The target is a POTRA domain-containing protein from Alphaproteobacteria.

Target sequence: MKLFNWLLGVSFCFLNSYGEKMSYVPGTEDIPLMEGTSHITEEPNVFDASQGRVSISKVISSSQIREIESFYENSLVNLGWKGLSKNKYQRGNQLLDIKIDPMGEKTLITFELKESR

Starting binder: SSKREVLEELLDILENSDLNEKEIDIIEEVLEIFQQNHGVNEEEEEIVDEIYDAIEEREEELRQ

Co-folded model of the target and the binder:
């Protein structure tokens, strides 16, 4: 029996801990949030438009702009997103725009997810 | 993080960072969105009042 099977038994007891450590952009199942992120919107603000749905979520990060851009460039490509331009990504019928605004030593990150019909 | 921790973070930014007018406007917008999304209790309302006072103070500093 491999050591991994032993860890699976122990891991079942800590599933809630994994969920608490893995935060995602509200309204998505797989777009990660960086460590040191605080939620401004608890749920995405959702607008139905003629061309589809627009969802907007906002968080505060302790990371600098360069770090945020690098994190999403790496993580989103690994999740199957294609970079269209700086901070703009596409996957299937989804378009993600990441707006990054400094607030002193903290940073506001706005995730705009557009889903076409 | 808790609602109080987010509000205290906004206050800390206002008290301890060098901010321009656009950054102050962003913080005020964030505070209003946060309140709309989470609601605030009596204790948190006191922190919100402190944040608005800090915003006004920082805006006054920029006018001088």
């Amino acid at each position: 029996m491999k050591l991994f099977n032993w860890l699976l038994g122990v891991s079942f007891c800590f599933l809630n801990s994994y969920g608490e450590k893995m935060s995602y952009v509200p309204g998505t199942e797989d777009i990660p949030l960086m460590e040191g992120t605080s939620h401004i919107t608890e749920e995405p603000n959702v607008f139905d438009a003629s061309q589809g749905r627009v969802s907007i979520s906002k968080v505060i990060s302790s990371s600098q702009i360069r770090e945020i851009e690098s994190f999403y460039e790496n993580s989103l490509v690994n999740l199957g997103w294609k970079g269209l331009s700086k901070n703009k990504y596409q996957r299937g019928n989804q378009l993600l725009d990441i707006k990054i605004d400094p607030m002193g030593e903290k940073t506001l990150i706005t995730f705009e997810l557009k889903e076409s019909r | 993080s808790s609602k109080r921790e987010v509000l205290e973070e906004l206050l800390d930014i206002l008290e301890n960072s060098d901010l321009n007018e656009k950054e102050i406007d962003i913080i005020e917008e964030v505070l209003e969105i946060f309140q709309q999304n989470h609601g605030v209790n009596e204790e948190e309302e006191e922190i919100v009042d402190e944040i608005y006072d800090a915003i006004e103070e920082r805006e006054e500093e920029l006018r001088q």

All structures here, and all verdicts on binding, are computed rather than measured.

Problem 1. Should the variant with V6Y and S17R be considered a downgrade from the starting binder?

Solution. Yes, a large predicted downgrade. Originally, binder Val6 only grazes target Ser38, His39 and Ile40, and binder Ser17 skims target Gly104 and Glu105. With both enlarged, the binder cannot be placed reliably, and neither change can be singled out. The starting binder remains the incumbent.

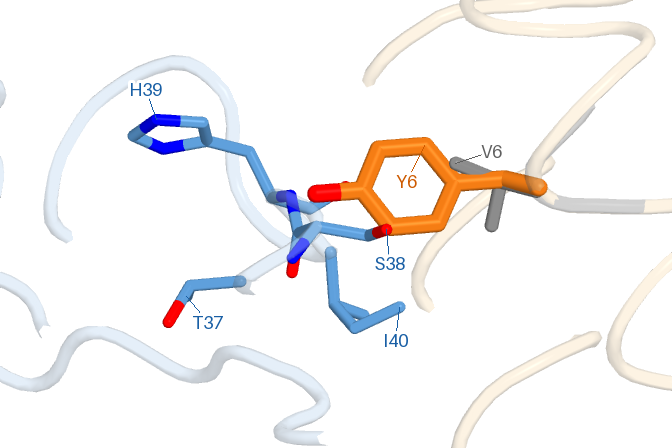
V6Y laid onto the earlier pose near target Thr37, Ser38, His39 and Ile40, with the old side chain gray, the new orange and target residues blue. Here and below, any dashes link polar atoms that lie close in one sampled model; the text goes by what most predictions agree on, which may be fewer bonds.

Problem 2. Is there any binding benefit from I13Y with F34M?

Solution. None: the pair is a severe predicted liability. In the incumbent, Ile13 rests against target Met103 and Lys106, and Phe34 against target Ile40. Altering both nonpolar contacts leaves no trustworthy bound structure, so either change could be responsible.

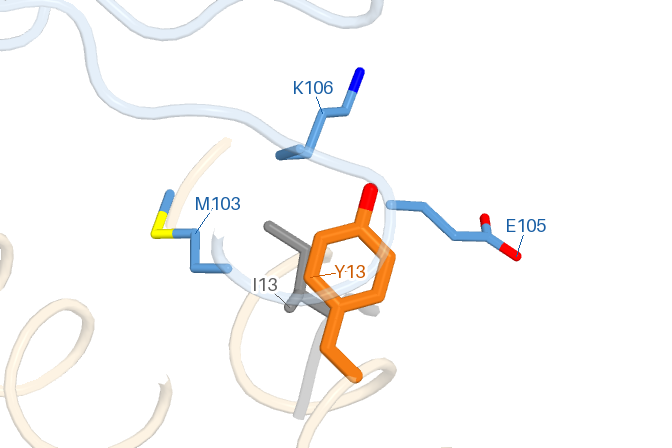
I13Y beside target Met103, Glu105 and Lys106.

Problem 3. If we introduce S2M, does binding go down?

Solution. Yes, predicted binding drops. Ser2, early in the binder's first helix, has no lasting partner, whereas methionine reaches target His39. However, binder Ile33 loses target Ile40 and binder Asn37 loses target Thr41, which may outweigh the gain.

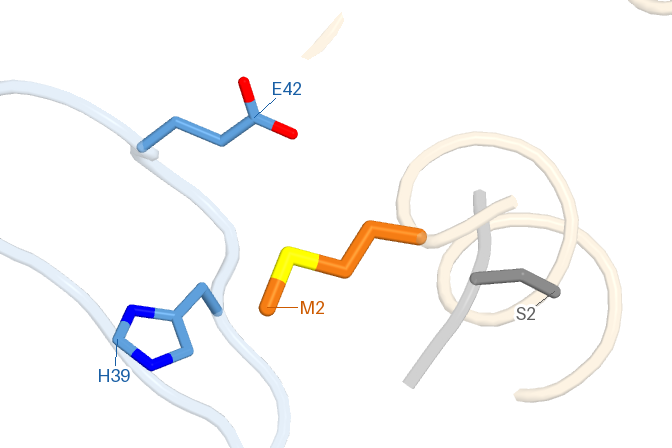
S2M with target His39 and Glu42.

Problem 4. Imagine a binder differing from the incumbent only by V6R and E23H. How would its affinity compare?

Solution. Its predicted affinity is far lower. Binder Val6 makes only glancing contact, but Glu23, in the second helix, lies against target Pro102 and Met103 and hydrogen-bonds to the backbone of target Gly104. No convincing complex emerges, perhaps because that anchor is replaced, though the arginine may also contribute.

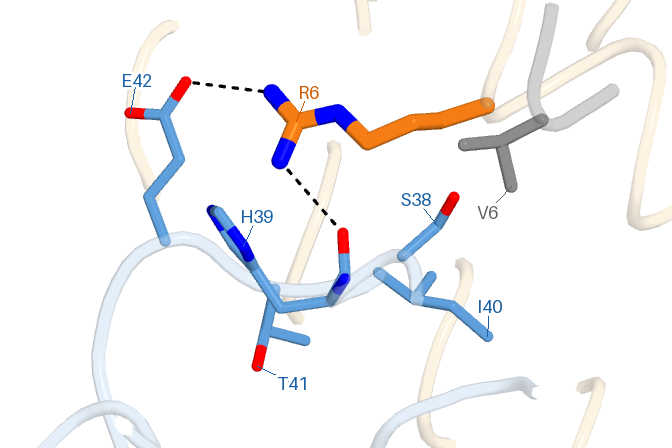
V6R near the target stretch from Ser38 to Glu42.

Problem 5. Does E23Q with I27A improve binding?

Solution. No, modelled binding is much worse, with no dependable placement. Glutamine removes the charge of binder Glu23, while alanine trims binder Ile27, which leans on target Met103. This step cannot separate the two effects.

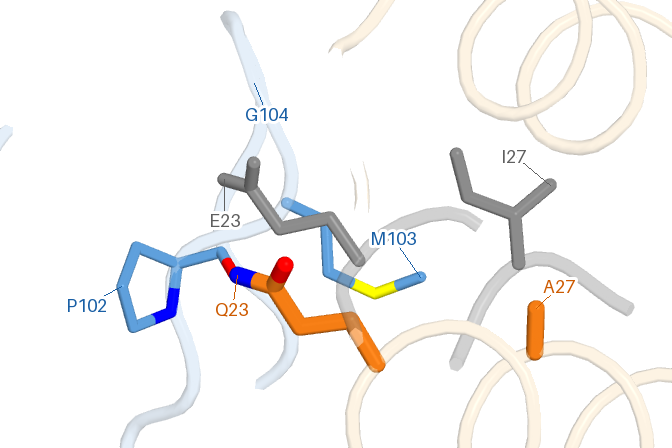
E23Q and I27A beside target Pro102, Met103 and Gly104.

Problem 6. Does V30I make the binder hold the target better?

Solution. No, it is predicted to bind far worse. Val30, in the binder's second helix, sits on target Ile40 and Leu108. Isoleucine keeps both and adds target Met103, but binder Ile33 and Phe34 lose target Ile40. One extra carbon may be enough to prop those neighbours away.

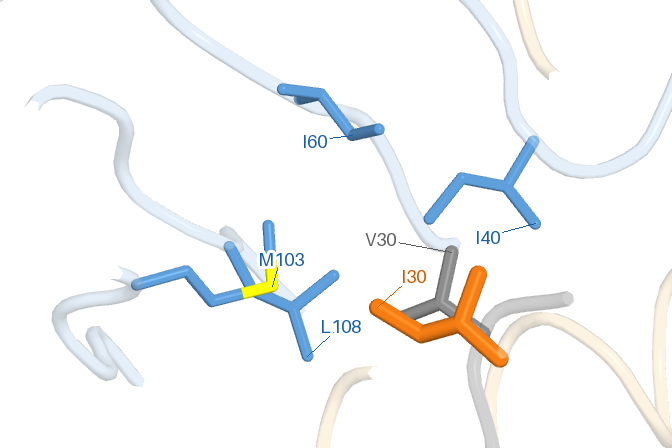
V30I among target Ile40, Ile60, Met103 and Leu108.

Problem 7. Should I13E with H38S count as a downgrade from the incumbent?

Solution. No, it is essentially a lateral move in the predictions, and is not kept. Binder position 13 gives up target Met103 but retains Lys106, touches Gly104 and Glu105, and hydrogen-bonds to the latter's backbone despite their like charges. In the binder's loop, serine forfeits His38's contact with target Glu42 and its hydrogen bond to the target Ile40 backbone. New contacts may compensate: binder Leu10 meets target Met103, and binder Glu29 pairs with target Lys58.

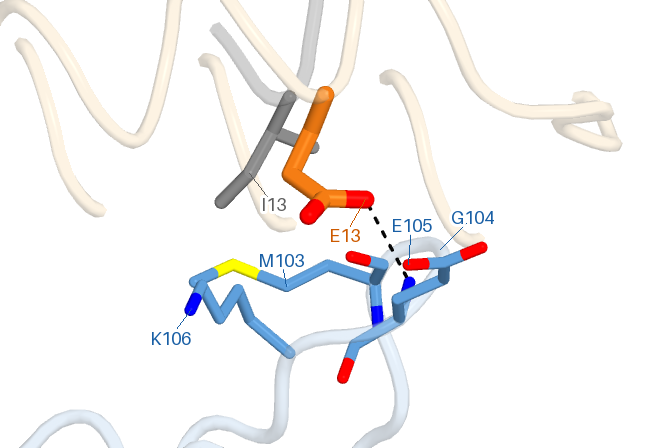
I13E beside target Met103, Gly104, Glu105 and Lys106.

Problem 8. Does any benefit come from D12A?

Solution. Neither benefit nor harm is predicted, so the incumbent stays. Asp12, in the binder's first helix, sits near the similarly negative target Glu105. Alanine removes that pairing and makes no stable contact, suggesting the repulsion costs little.

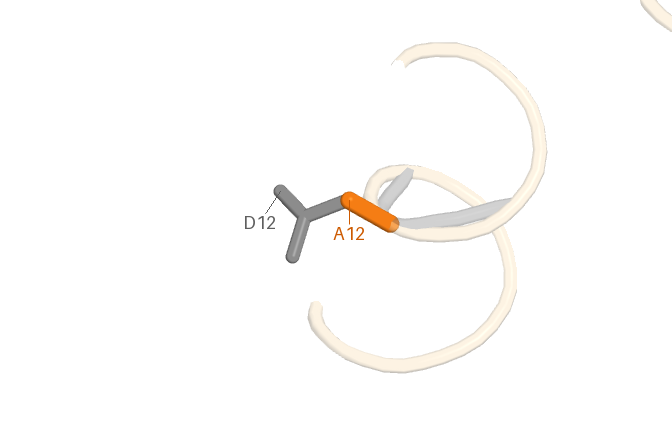
D12A, with the old binder laid onto the new pose and no target residue close enough to draw.

Problem 9. If we make E23V, does binding fall?

Solution. Yes, predicted binding falls sharply, and no reliable complex is found. This change isolates binder Glu23. Valine is shorter and its side chain cannot hydrogen-bond to the backbone of target Gly104, so glutamate's reach and carboxylate probably matter, consistent with the histidine and glutamine variants.

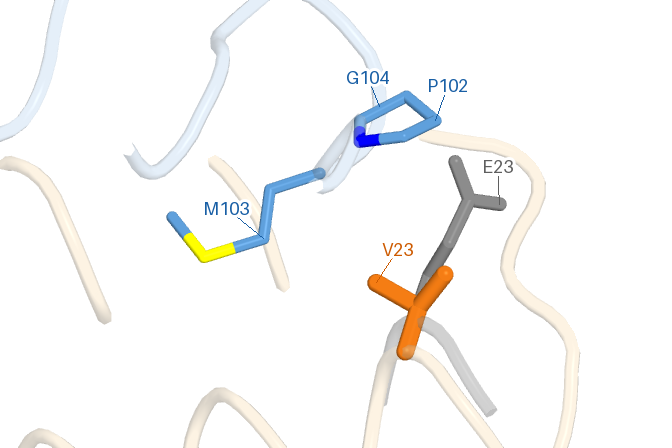
E23V near target Pro102, Met103 and Gly104.

Problem 10. Picture the incumbent with only L10M and S17G added. How would its affinity compare?

Solution. Expected affinity is much lower, and the bound arrangement is uncertain. Binder Leu10 merely brushes target Ile60, and binder Ser17 is similarly marginal, so their contacts do not explain the loss. Glycine might loosen the binder's loop, or methionine disturb its helix packing.

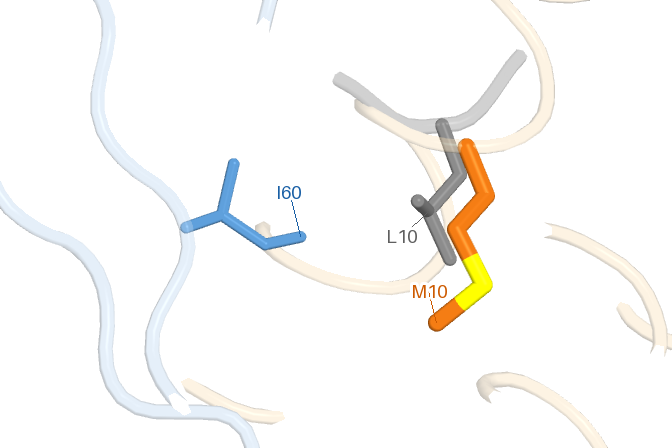
L10M near target Ile60.

Problem 11. Does E9I with I26V improve binding?

Solution. Yes, predicted binding improves, and this becomes the incumbent. In the binder's first helix, Ile9 surrenders glutamate's salt bridge to target Lys106 but still touches that residue and adds target Ile60. In the second, Val26 keeps target Asp101 and Met103 and adds Leu108.

Elsewhere, binder Glu5 hydrogen-bonds to target Ser38, binder Leu10 meets target Met103, and binder Glu29 forms a salt bridge with target Lys58. Binder Glu23, Phe34 and His38 lose packing against target Pro102, Ile40 and Glu42, respectively. A better nonpolar fit on the target's strands is plausible, but neither change can claim the credit alone.

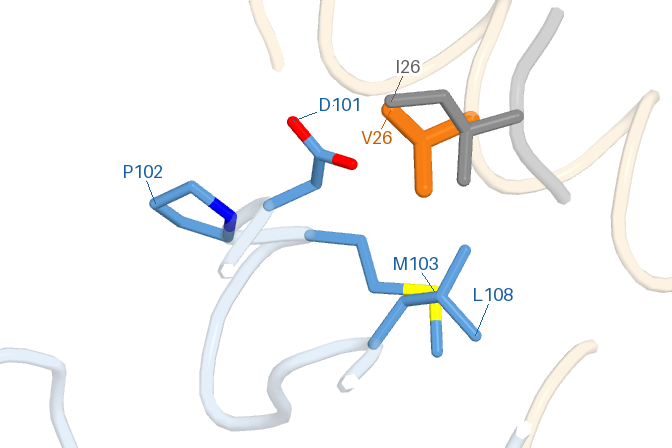
I26V among target Asp101, Pro102, Met103 and Leu108.

Problem 12. Do S17F and F34W together make the binder bind better?

Solution. No, it is predicted to bind far worse. Binder Phe17 settles against target Glu105 and binder Val6 gains target Ile60, while Trp34, like the phenylalanine it replaces, hardly reaches target Ile40. These contacts leave the decline unexplained.

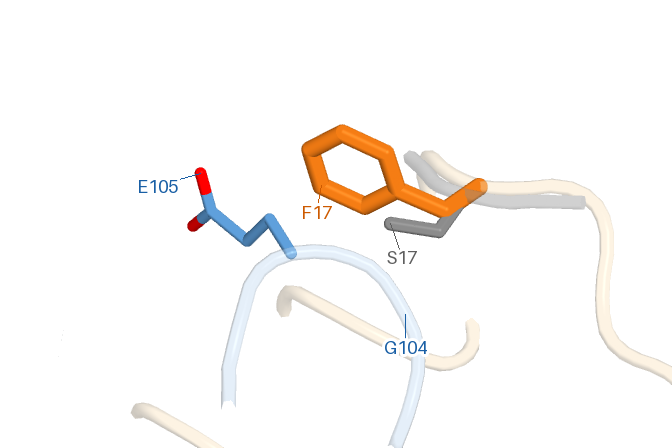
S17F beside target Gly104 and Glu105.

Problem 13. Should the F34L variant be considered a downgrade?

Solution. No, it is a predicted upgrade and the new incumbent. Where binder Phe34 only skims target Ile40, leucine nestles against it. The smaller aliphatic side chain apparently fits well enough to offset the contacts that binder Glu5, Val30 and Asn37 lose with target Ser38, Met103 and Thr41, respectively.

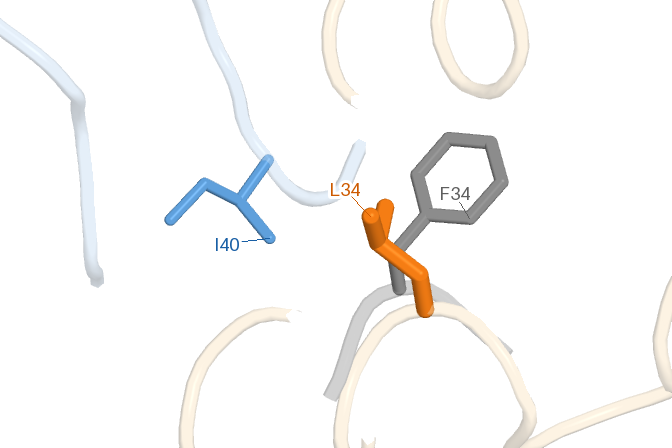
F34L beside target Ile40.

Problem 14. Is there any benefit from S2K with S17T?

Solution. None: the pair is a predicted liability. Binder position 2 trades a faint touch on target Glu42 for one on His39. Binder Thr17 gains a hydrogen bond to target Glu105, and binder Val30 regains target Met103. Nothing in these contacts accounts for the setback.

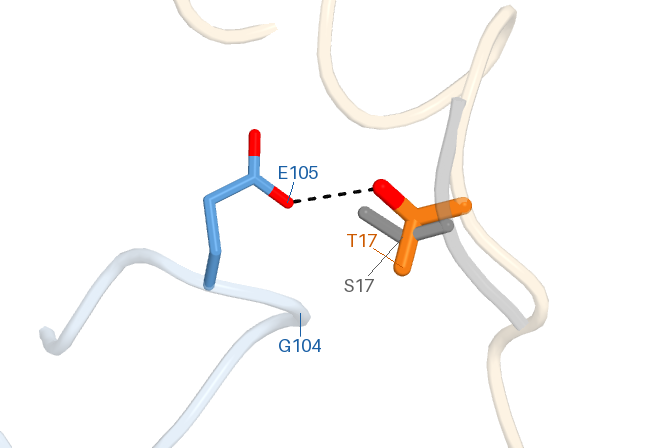
S17T near target Gly104 and Glu105.

Problem 15. If we introduce S17K, does binding go down?

Solution. No, predicted binding holds steady, and the incumbent stays. Binder Ser17 grazes target Gly104 and Glu105, while lysine finds no consistent partner despite the latter's opposite charge. Binder Val30 recovers target Met103 without evident benefit.

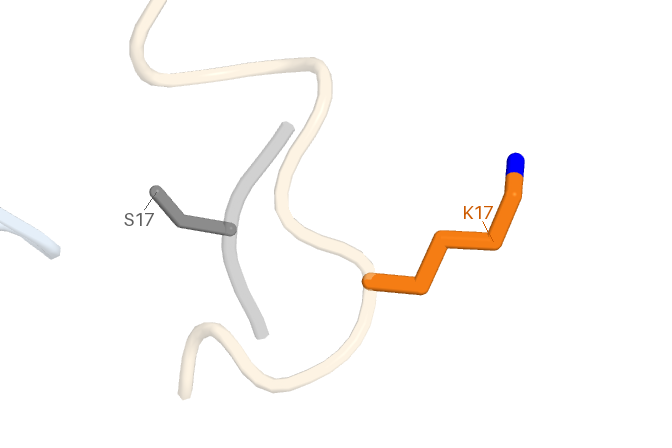
S17K, with the old binder laid onto the new pose and no target residue near enough to show.

Problem 16. Imagine a binder differing from the incumbent only by E29Y. How would its affinity compare?

Solution. Predicted affinity is comparable, and the change is not adopted. Glu29, in the binder's second helix, forms a salt bridge with target Lys58, whereas tyrosine lies against target Lys58 and Leu108. Packing seems to repay the lost charge attraction.

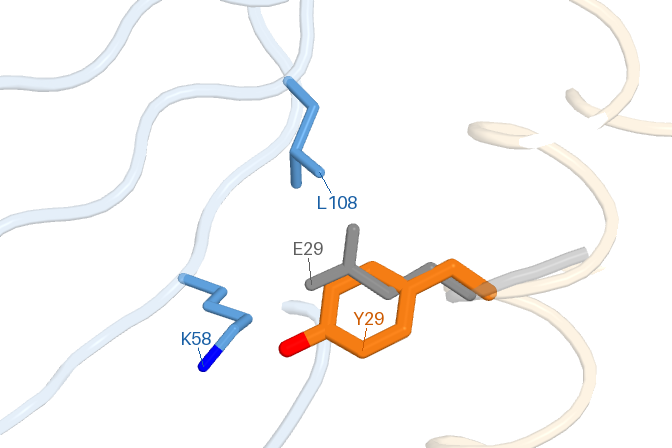
E29Y beside target Lys58 and Leu108.

The best design overall carries E9I, I26V and F34L. It is predicted to bind far better than the start, with a confidently modelled interface.

Final binder: SSKREVLEILLDILENSDLNEKEIDVIEEVLEILQQNHGVNEEEEEIVDEIYDAIEEREEELRQ

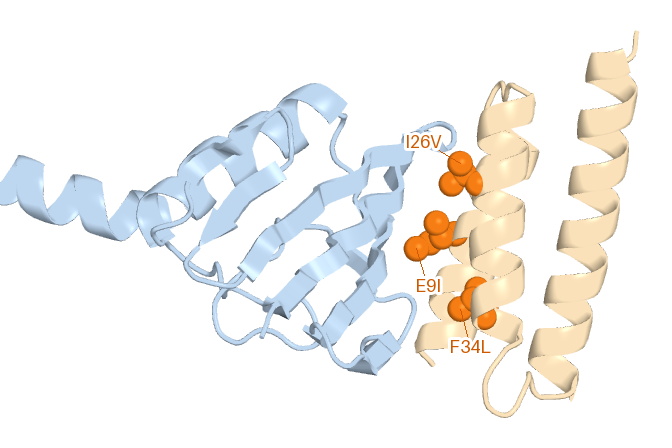
The final complex, with the target pale blue, the binder pale orange and the side chains changed by E9I, I26V and F34L as orange spheres.

Against this target, the predictions favor closely sized aliphatic side chains on two helices. Binder Leu10, Ile13, Val26 and Ile27 surround target Met103, with binder Ile9 and Ile13 along target Lys106. Binder Val30, Ile33 and Leu34 cover target Ile40, and both valines touch target Leu108. Among polar contacts, the predictions most clearly favor keeping binder Glu23 on the backbone of target Gly104, while binder position 29 can meet target Lys58 with either glutamate or tyrosine.

They disfavor replacing binder Glu23, enlarging Val30 to isoleucine or putting methionine at position 2. Bulky residues at binder position 6, tyrosine at 13 and tryptophan at 34 are also suspect, though seen only alongside other changes. No step that alters binder position 2 or 17 improves predicted binding, even when it adds a contact.